# Side-chain substitutions in a nanobody against Aeropyrum ribosomal protein uL11

The target, large ribosomal subunit protein uL11 from Aeropyrum, presents a site where a loop containing proline, serine and glycine lies beside helical surfaces rich in small, polar residues. Large hydrophobic side chains are few, and many of the available polar groups are hydroxyls or main-chain atoms that interact readily with water. The chemical problem is to cover this surface closely enough to repay the cost of displacing that water.

Target sequence: MVKGSQVKPSTTELLLKAVSAKAPSGDPIHQKIGDLPFEKIVEIAIEKKPDLLAKTLKAAVKTILGSARSIGVTVDGKDPKEVTRQVDEGVYDAVLAKYEEKWEEAEG

Starting nanobody sequence: QVQLVESGGGLVRTGGSLRLSCAASGSISSDHFMKWYRQAPGLQREWIATIFRKYPPKYASSVEGRFTGSRENEETVYLYLNNLEPEDTAVYYCEVLDAITQASYWGQGTQVTVSS

Backbone model:
């Protein structure tokens, strides 16, 4: 067994903490474990910037939305797949603009 | 890529038990969830269990208390089927879901048949 080093929280761990859940959903299509505001997704994306391959805040947010979908977390009361479509359509551009400076300043 | 092989199916009487296994090849990480499904003839595929690395397993209500999942190692999980009933007759499938990319990989399935 490899001896422990500091391990940064995974995206799943950050999402679980944000919804106060102990474990992911086993069946995320039918069993949701909590709901997050879109801005929390953006905050997590910024925190995870060093670990993500995404080059833009919008791409990073879509990655976090994918993880939310995988574990049964909804966003703004909607399935993350729908929220991802809305991000692509520009629905959240004003919100994203508020965080662009934080994204640029984040290490990664 | 991830490839999956299920095994352990067979014919058993009502009340019997089986152990299914799902063996994965390729890169498996803590961001991969290993899941069990089943599909009875003429019905849609039904989720029955998810085996996490770091979290307690989760079960569908139809099998909770009778089926138990466990992880042997990074690449292999088991599903213990106890107190089997004829309605448990189905092909049982393993899925590995990459929770980051949403990529999904499936095995070929293993037949479980429970006779009266």
């Amino acid at each position: 067994m490899v001896k422990g080093s500091q391990v940064k929280p995974s995206t799943t761990e950050l999402l679980l903490k944000a919804v106060s859940a102990k474990a992911p959903s086993g069946d995320p299509i039918h069993q949701k474990i909590g709901d997050l505001p879109f801005e929390k997704i953006v905050e997590i994306a910024i925190e995870k910037k060093p670990d993500l391959l995404a080059k833009t805040l919008k791409a990073a947010v879509k990655t976090i939305l994918g993880s939310a979908r995988s574990i049964g977390v909804t966003v703004d009361g909607k399935d993350p797949k729908e929220v991802t479509r809305q991000v692509d359509e520009g629905v959240y551009d004003a919100v994203l603009a508020k965080y662009e400076e934080k994204w640029e300043e984040a290490e990664g | 890529q991830v490839q999956l092989v299920e095994s352990g199916g067979g014919l058993v009487r009502t009340g019997g038990s089986l152990r299914l296994s799902c063996a994965a090849s390729g890169s498996i990480s803590s961001d991969h969830f290993m899941k069990w499904y089943r599909q009875a003839p003429g019905l849609q595929r039904e989720w029955i269990a998810t085996i996490f690395r770091k979290y307690p397993p989760k079960y569908a209500s139809s099998v909770e208390g009778r089926f138990t999942g466990s992880r042997e190692n990074e690449e292999t999980v088991y599903l213990y089927l106890n107190n089997l009933e004829p309605e448990d007759t189905a092909v049982y499938y393993c899925e590995v879901l990459d929770a980051i990319t949403q990529a999904s990989y499936w095995g070929q399935g293993t037949q479980v048949t429970v006779s009266s």

Residues are numbered sequentially along each chain, without an antibody numbering scheme. Every complex described here is a computed model, and every binding outcome is a prediction drawn from such models.

In the starting complex, binder Phe33 in CDR1 lies against target Pro24 and Ile71. In CDR2, Phe52 also meets target Pro24, Tyr55 covers target Leu16, Ala23 and Pro24, and Lys54 pairs with target Glu13. Binder Trp47, Thr50 and Lys58 gather around target Gly26, while Ala99 and Gln102 in CDR3 reach the helix bearing target Gly66 and Ser70. Each round applies script-chosen mutations to the current lead, initially this design.

## Round 1. Y55N/P56V

The CDR2 double mutation Y55N/P56V scores far below the current lead. Binder Tyr55 normally rests on target Leu16, Ala23 and Pro24, whereas Pro56 only grazes target Ala23. The variant cannot be placed reliably on the target, so its contacts are unknown. Loss of the aromatic ring or of proline's backbone restraint could be responsible, and this round cannot separate them.

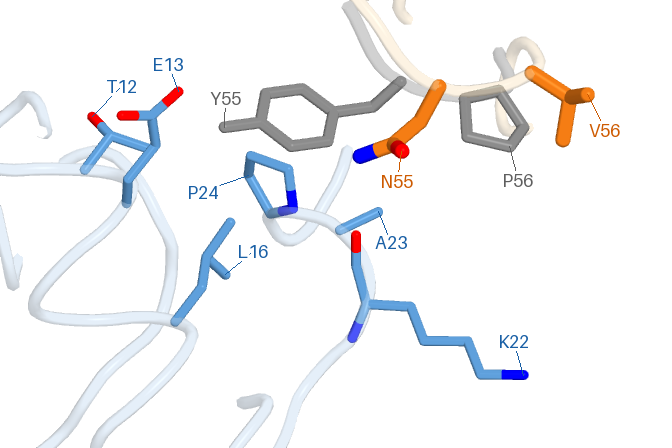
Y55N/P56V laid onto the earlier pose, with old side chains in gray, new ones in orange and target residues, including Leu16, Ala23 and Pro24, in blue. Dashes in these pictures mark polar contacts in a single prediction; a bond that most other predictions lack is treated as absent in the text.

## Round 2. Y55N

With Y55N alone, predicted affinity is again far lower. No dependable pose emerges even with binder Pro56 retained, so replacing the tyrosine is sufficient for a large loss. A short, polar amide is probably a poor cover for the nonpolar patch formed by target Leu16, Ala23 and Pro24.

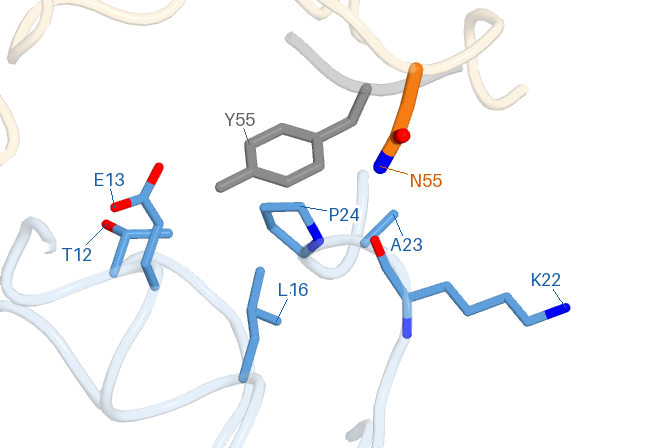
Y55N superimposed on the earlier pose, beside target Leu16, Ala23 and Pro24.

## Round 3. K54I

The CDR2 mutation K54I scores about level with the current lead and is not carried forward. The salt bridge from binder Lys54 to target Glu13 gives way to a marginal contact from isoleucine. The ion pair apparently contributes little net benefit, as is common when charged groups are nearly as well satisfied by water.

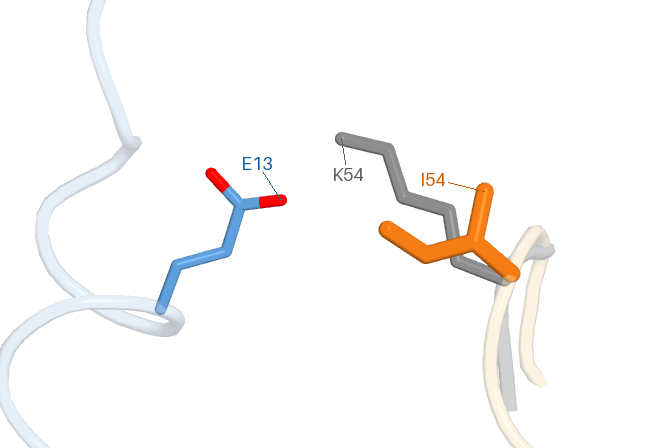
K54I and target Glu13.

## Round 4. T50Q/Y55V

Combining T50Q/Y55V in CDR2 gives a much lower predicted affinity. In the current lead, binder Thr50 sits against target Gly26 and hydrogen-bonds to its backbone, while binder Tyr55 covers the nonpolar patch. The variant has no trustworthy pose. Glutamine may be too long for the first site and valine too small for the second, but neither effect is isolated.

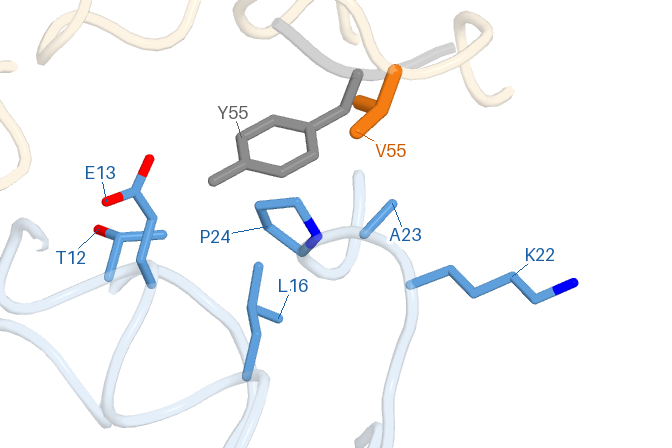
Y55V, with the variant laid onto the earlier pose, near target Leu16, Ala23 and Pro24.

## Round 5. Y55L

Y55L places leucine at the same CDR2 position and scores far below the current lead. Once more, the binder has no well-defined placement without the ring that lies on target Leu16, Ala23 and Pro24. Since leucine is strongly hydrophobic, nonpolar character alone seems insufficient, and the patch may require a broad, flat side chain.

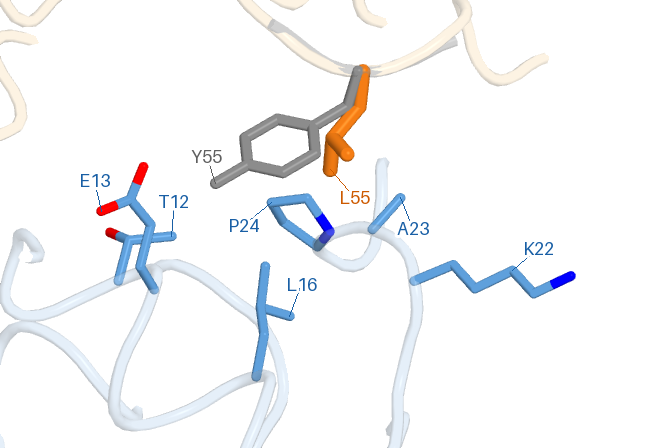
Y55L overlaid on the earlier pose, with target Leu16, Lys22, Ala23 and Pro24.

## Round 6. F33W/F52N

Predicted affinity is far lower for F33W/F52N, which alters CDR1 and CDR2 together. Both original phenylalanines contact target Pro24, and binder Phe33 also reaches target Ile71. Aromatic faces associate favorably with proline rings, so enlarging one and removing the other plausibly disrupts this arrangement. The modelled pose is too uncertain to interpret, and the loss cannot be assigned to either mutation.

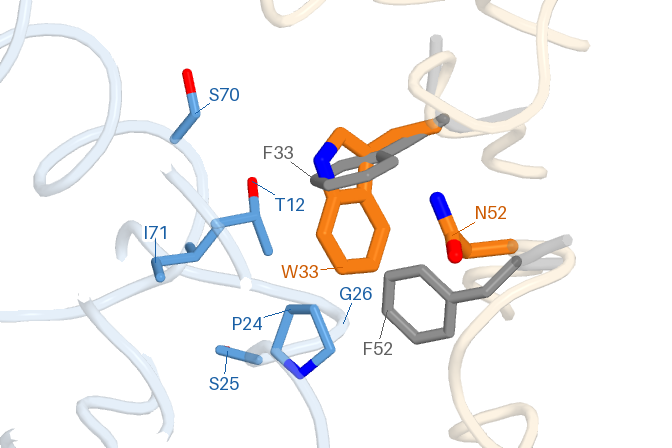
F33W/F52N laid onto the earlier pose, around target Pro24, Gly26 and Ile71.

## Round 7. L97I

The CDR3 mutation L97I scores below the current lead. Binder Leu97 only brushes target Ser70, and isoleucine makes no persistent target contact. Elsewhere, hydrogen bonds disappear between the binder Ala99 backbone and target Ser70, and between binder Gln102 and the backbone of target Gly66. Moving the side-chain branch closer to the main chain may shift CDR3, so that a residue at the margin of the interface affects its neighbours' contacts.

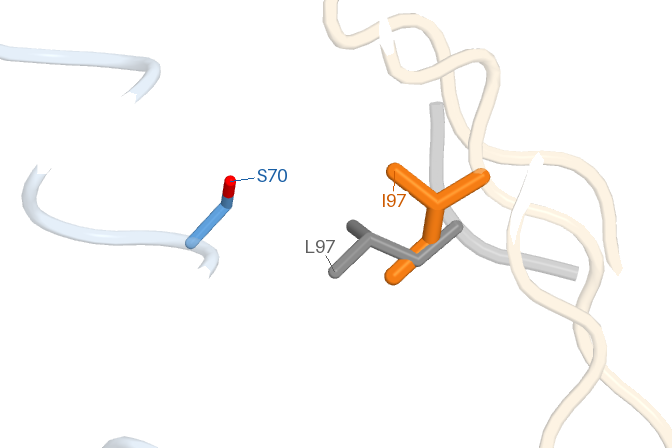
L97I next to target Ser70.

## Round 8. F33L

F33L in CDR1 yields a far lower predicted affinity, and the starting design remains the current lead. Binder Phe33 spans target Pro24 and Ile71, linking the loop to a helix, whereas the leucine variant has no reliable placement. The smaller side chain probably cannot bridge these surfaces as well.

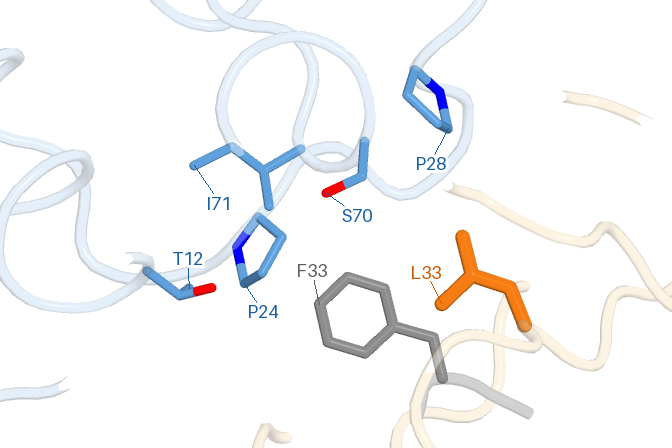
F33L with target Pro24, Pro28, Ser70 and Ile71.

## Round 9. A99V

A99V in CDR3 scores above the starting design, and the variant becomes the current lead. Binder Ala99 contributes a backbone hydrogen bond to target Ser70; valine instead rests against target Gly66 and Ser67. Glycine leaves the helix surface open, and the added methyl groups plausibly occupy some of that space. A hydrogen bond also appears between binder Asp31 and target Thr12, so the benefit may not be entirely local.

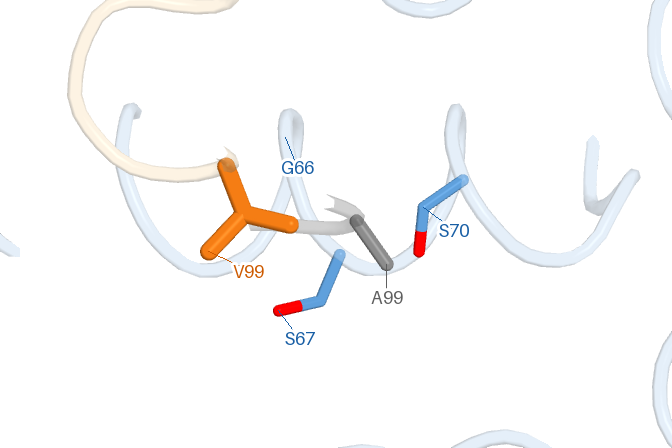
A99V, with the old binder laid onto the new pose, at target Gly66, Ser67 and Ser70.

## Round 10. Y55W

Predicted affinity is higher with the CDR2 mutation Y55W, which joins A99V in the current lead. Tryptophan keeps the contacts of tyrosine with target Leu16, Ala23 and Pro24, extends to target Thr12 and Glu13, and hydrogen-bonds to the backbone of target Lys22. Indole offers both a larger flat face and an NH donor. Together with the losses for asparagine and leucine, this suggests that the patch rewards aromatic area.

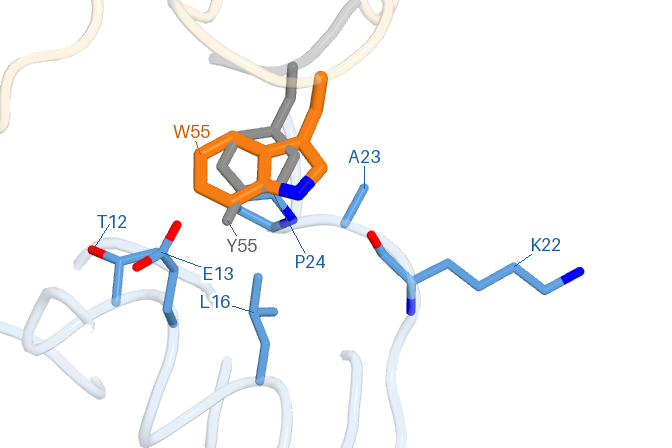
Y55W among target Thr12, Glu13, Leu16, Lys22, Ala23 and Pro24.

## Round 11. F52L

The variant carrying F52L in CDR2 scores below the current lead. Leucine still lies against target Pro24, as phenylalanine does, so the contacts alone do not explain the decline. A branched aliphatic group may simply match the proline ring less well than an aromatic face.

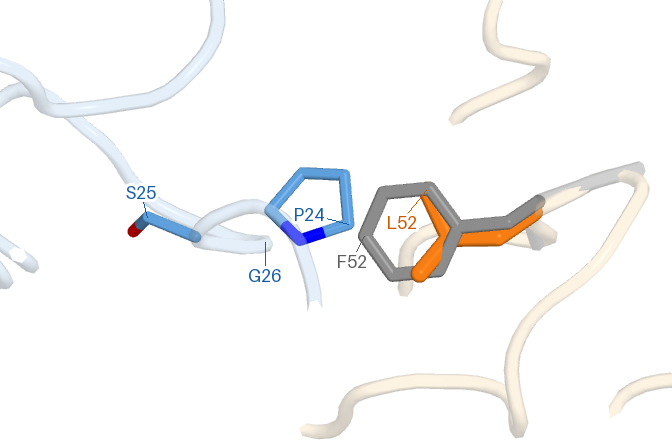
F52L alongside target Pro24, Ser25 and Gly26.

## Round 12. F52Y

F52Y adds a hydroxyl to the same ring, and predicted affinity is far lower. Binder residue 52 leaves target Pro24 and instead contacts target Ala97, outside the original site, which points to a different pose. One interpretation is that the original arrangement has no room or hydrogen-bond partner for the hydroxyl. Phe52 is retained.

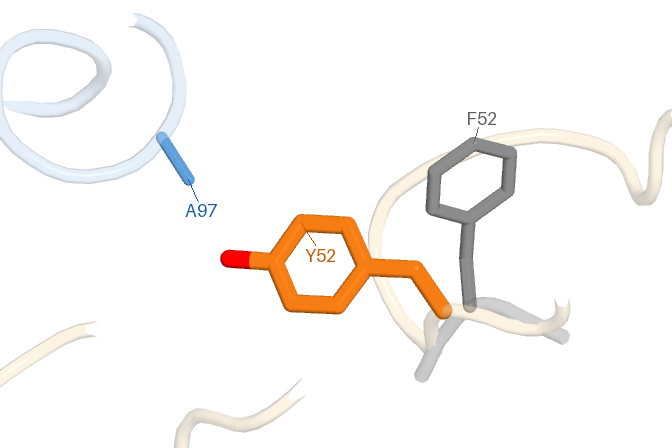
F52Y, with the old binder laid onto the new pose, near target Ala97.

## Round 13. F33L

F33L, now made in the A99V/Y55W background, scores below the current lead. Leucine loses the contact with target Pro24 and only skims target Ser70 and Ile71; a new contact between binder Ile100 and target Thr11 does not compensate. The penalty is smaller than in round 8, perhaps because the retained mutations help hold the pose, but both backgrounds favor phenylalanine.

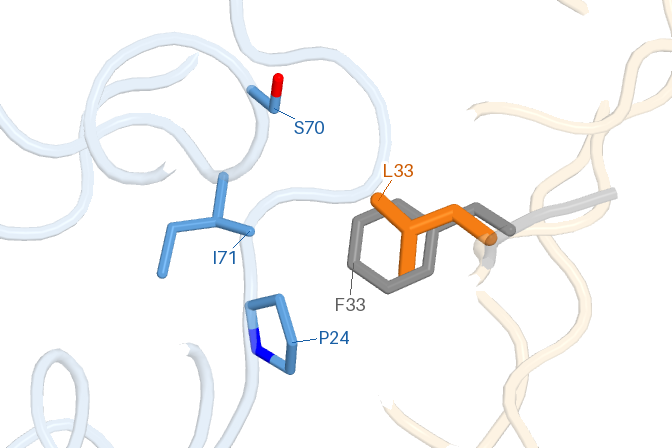
F33L facing target Pro24, Ser70 and Ile71.

## Round 14. D31E/R53V

D31E/R53V, in CDR1 and CDR2 respectively, scores above the current lead, and both mutations are carried forward. Binder Asp31 hydrogen-bonds to target Thr12. Glutamate keeps that interaction, lies against target Ser10 and adds hydrogen bonds to the backbone of target Thr11 and Thr12. Its extra methylene probably brings the carboxylate to the start of the helix, where unpaired backbone NH groups suit a negative charge.

Binder Ile100 also gains contact with target Thr11. Neither arginine nor valine at binder position 53 touches the target consistently, but an effect on charge or loop shape remains possible, so the gain belongs to the pair.

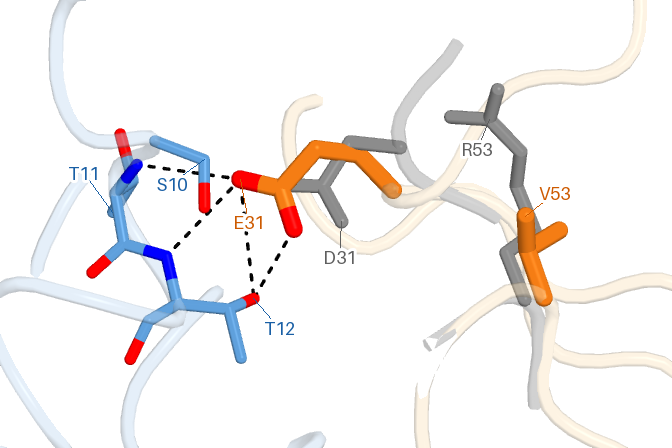
D31E/R53V with target Ser10, Thr11 and Thr12.

## Round 15. Q102Y

The CDR3 mutation Q102Y lowers predicted affinity. Binder Gln102 rests on target Gly66, whereas tyrosine contacts target Arg69 and Ser70. Hydrogen bonds appear from binder Lys35 to the backbone of target Gly26 and from the binder Val99 backbone to target Ser70. However, binder Glu31 loses its contact with target Ser10 and its bonds to the backbone of target Thr11 and Thr12. The bulky ring may tilt the binder, costing more at that helix end than it gains elsewhere.

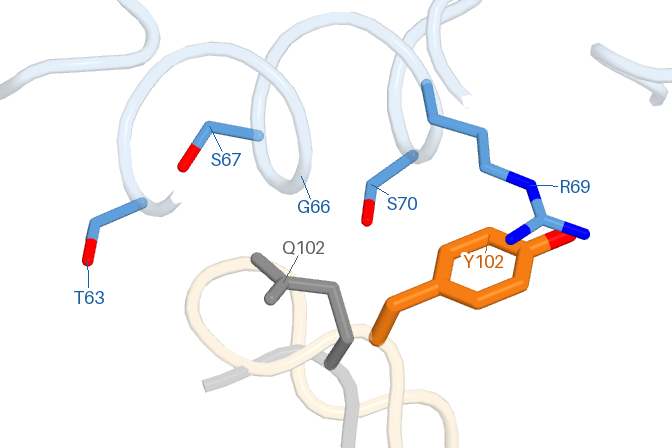
Q102Y beside target Thr63, Gly66, Ser67, Arg69 and Ser70.

## Round 16. F33Y

F33Y in CDR1 scores far below the current lead. Tyrosine keeps the contacts with target Pro24 and Ile71. Nearby, binder Glu31 exchanges its close packing against target Ser10 for a hydrogen bond and loses its bond to the backbone of target Thr12. These modest changes do not readily explain so large a loss; burial of the added hydroxyl without a partner is one possible cause.

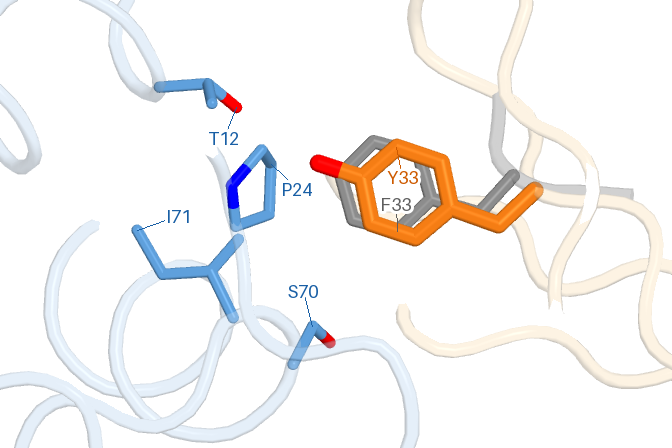
F33Y with target Thr12, Pro24, Ser70 and Ile71.

## The resulting design and the preferences of the site

The best design is that of round 14, which carries D31E/R53V/Y55W/A99V. It scores far above the starting nanobody, and its interface is modelled with confidence.

Final sequence: QVQLVESGGGLVRTGGSLRLSCAASGSISSEHFMKWYRQAPGLQREWIATIFVKWPPKYASSVEGRFTGSRENEETVYLYLNNLEPEDTAVYYCEVLDVITQASYWGQGTQVTVSS

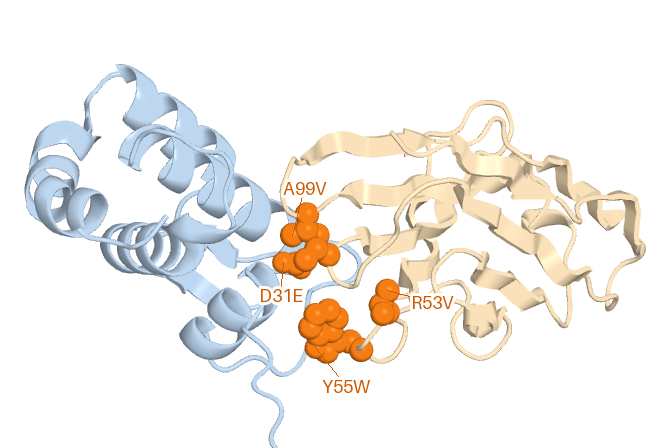
The whole final complex, with the target in pale blue, the binder in pale orange and side chains that differ from the start as orange spheres.

The predictions favor an aromatic cluster around target Pro24. Binder positions 33 and 52 do best with phenylalanine, and both leucine and tyrosine score below it. Position 55 favors a broad ring, with tryptophan covering the patch around target Leu16 and bonding to the loop backbone.

Around this core, the favored binder has a compact hydrophobic valine at position 99, against target Ser67 and Ser70, and glutamate at position 31, reaching the backbone of target Thr11 and Thr12, although glutamate is tested only together with Val53. Binder Trp47 and Thr50 keep their hydrogen bonds to target Gly26, but their individual importance is untested, and the salt bridge from binder Lys54 appears dispensable. The changes to avoid, according to the predictions, are a smaller nonaromatic residue at binder position 55, ring removal or an added hydroxyl at 33 or 52, isoleucine for Leu97 and tyrosine for Gln102.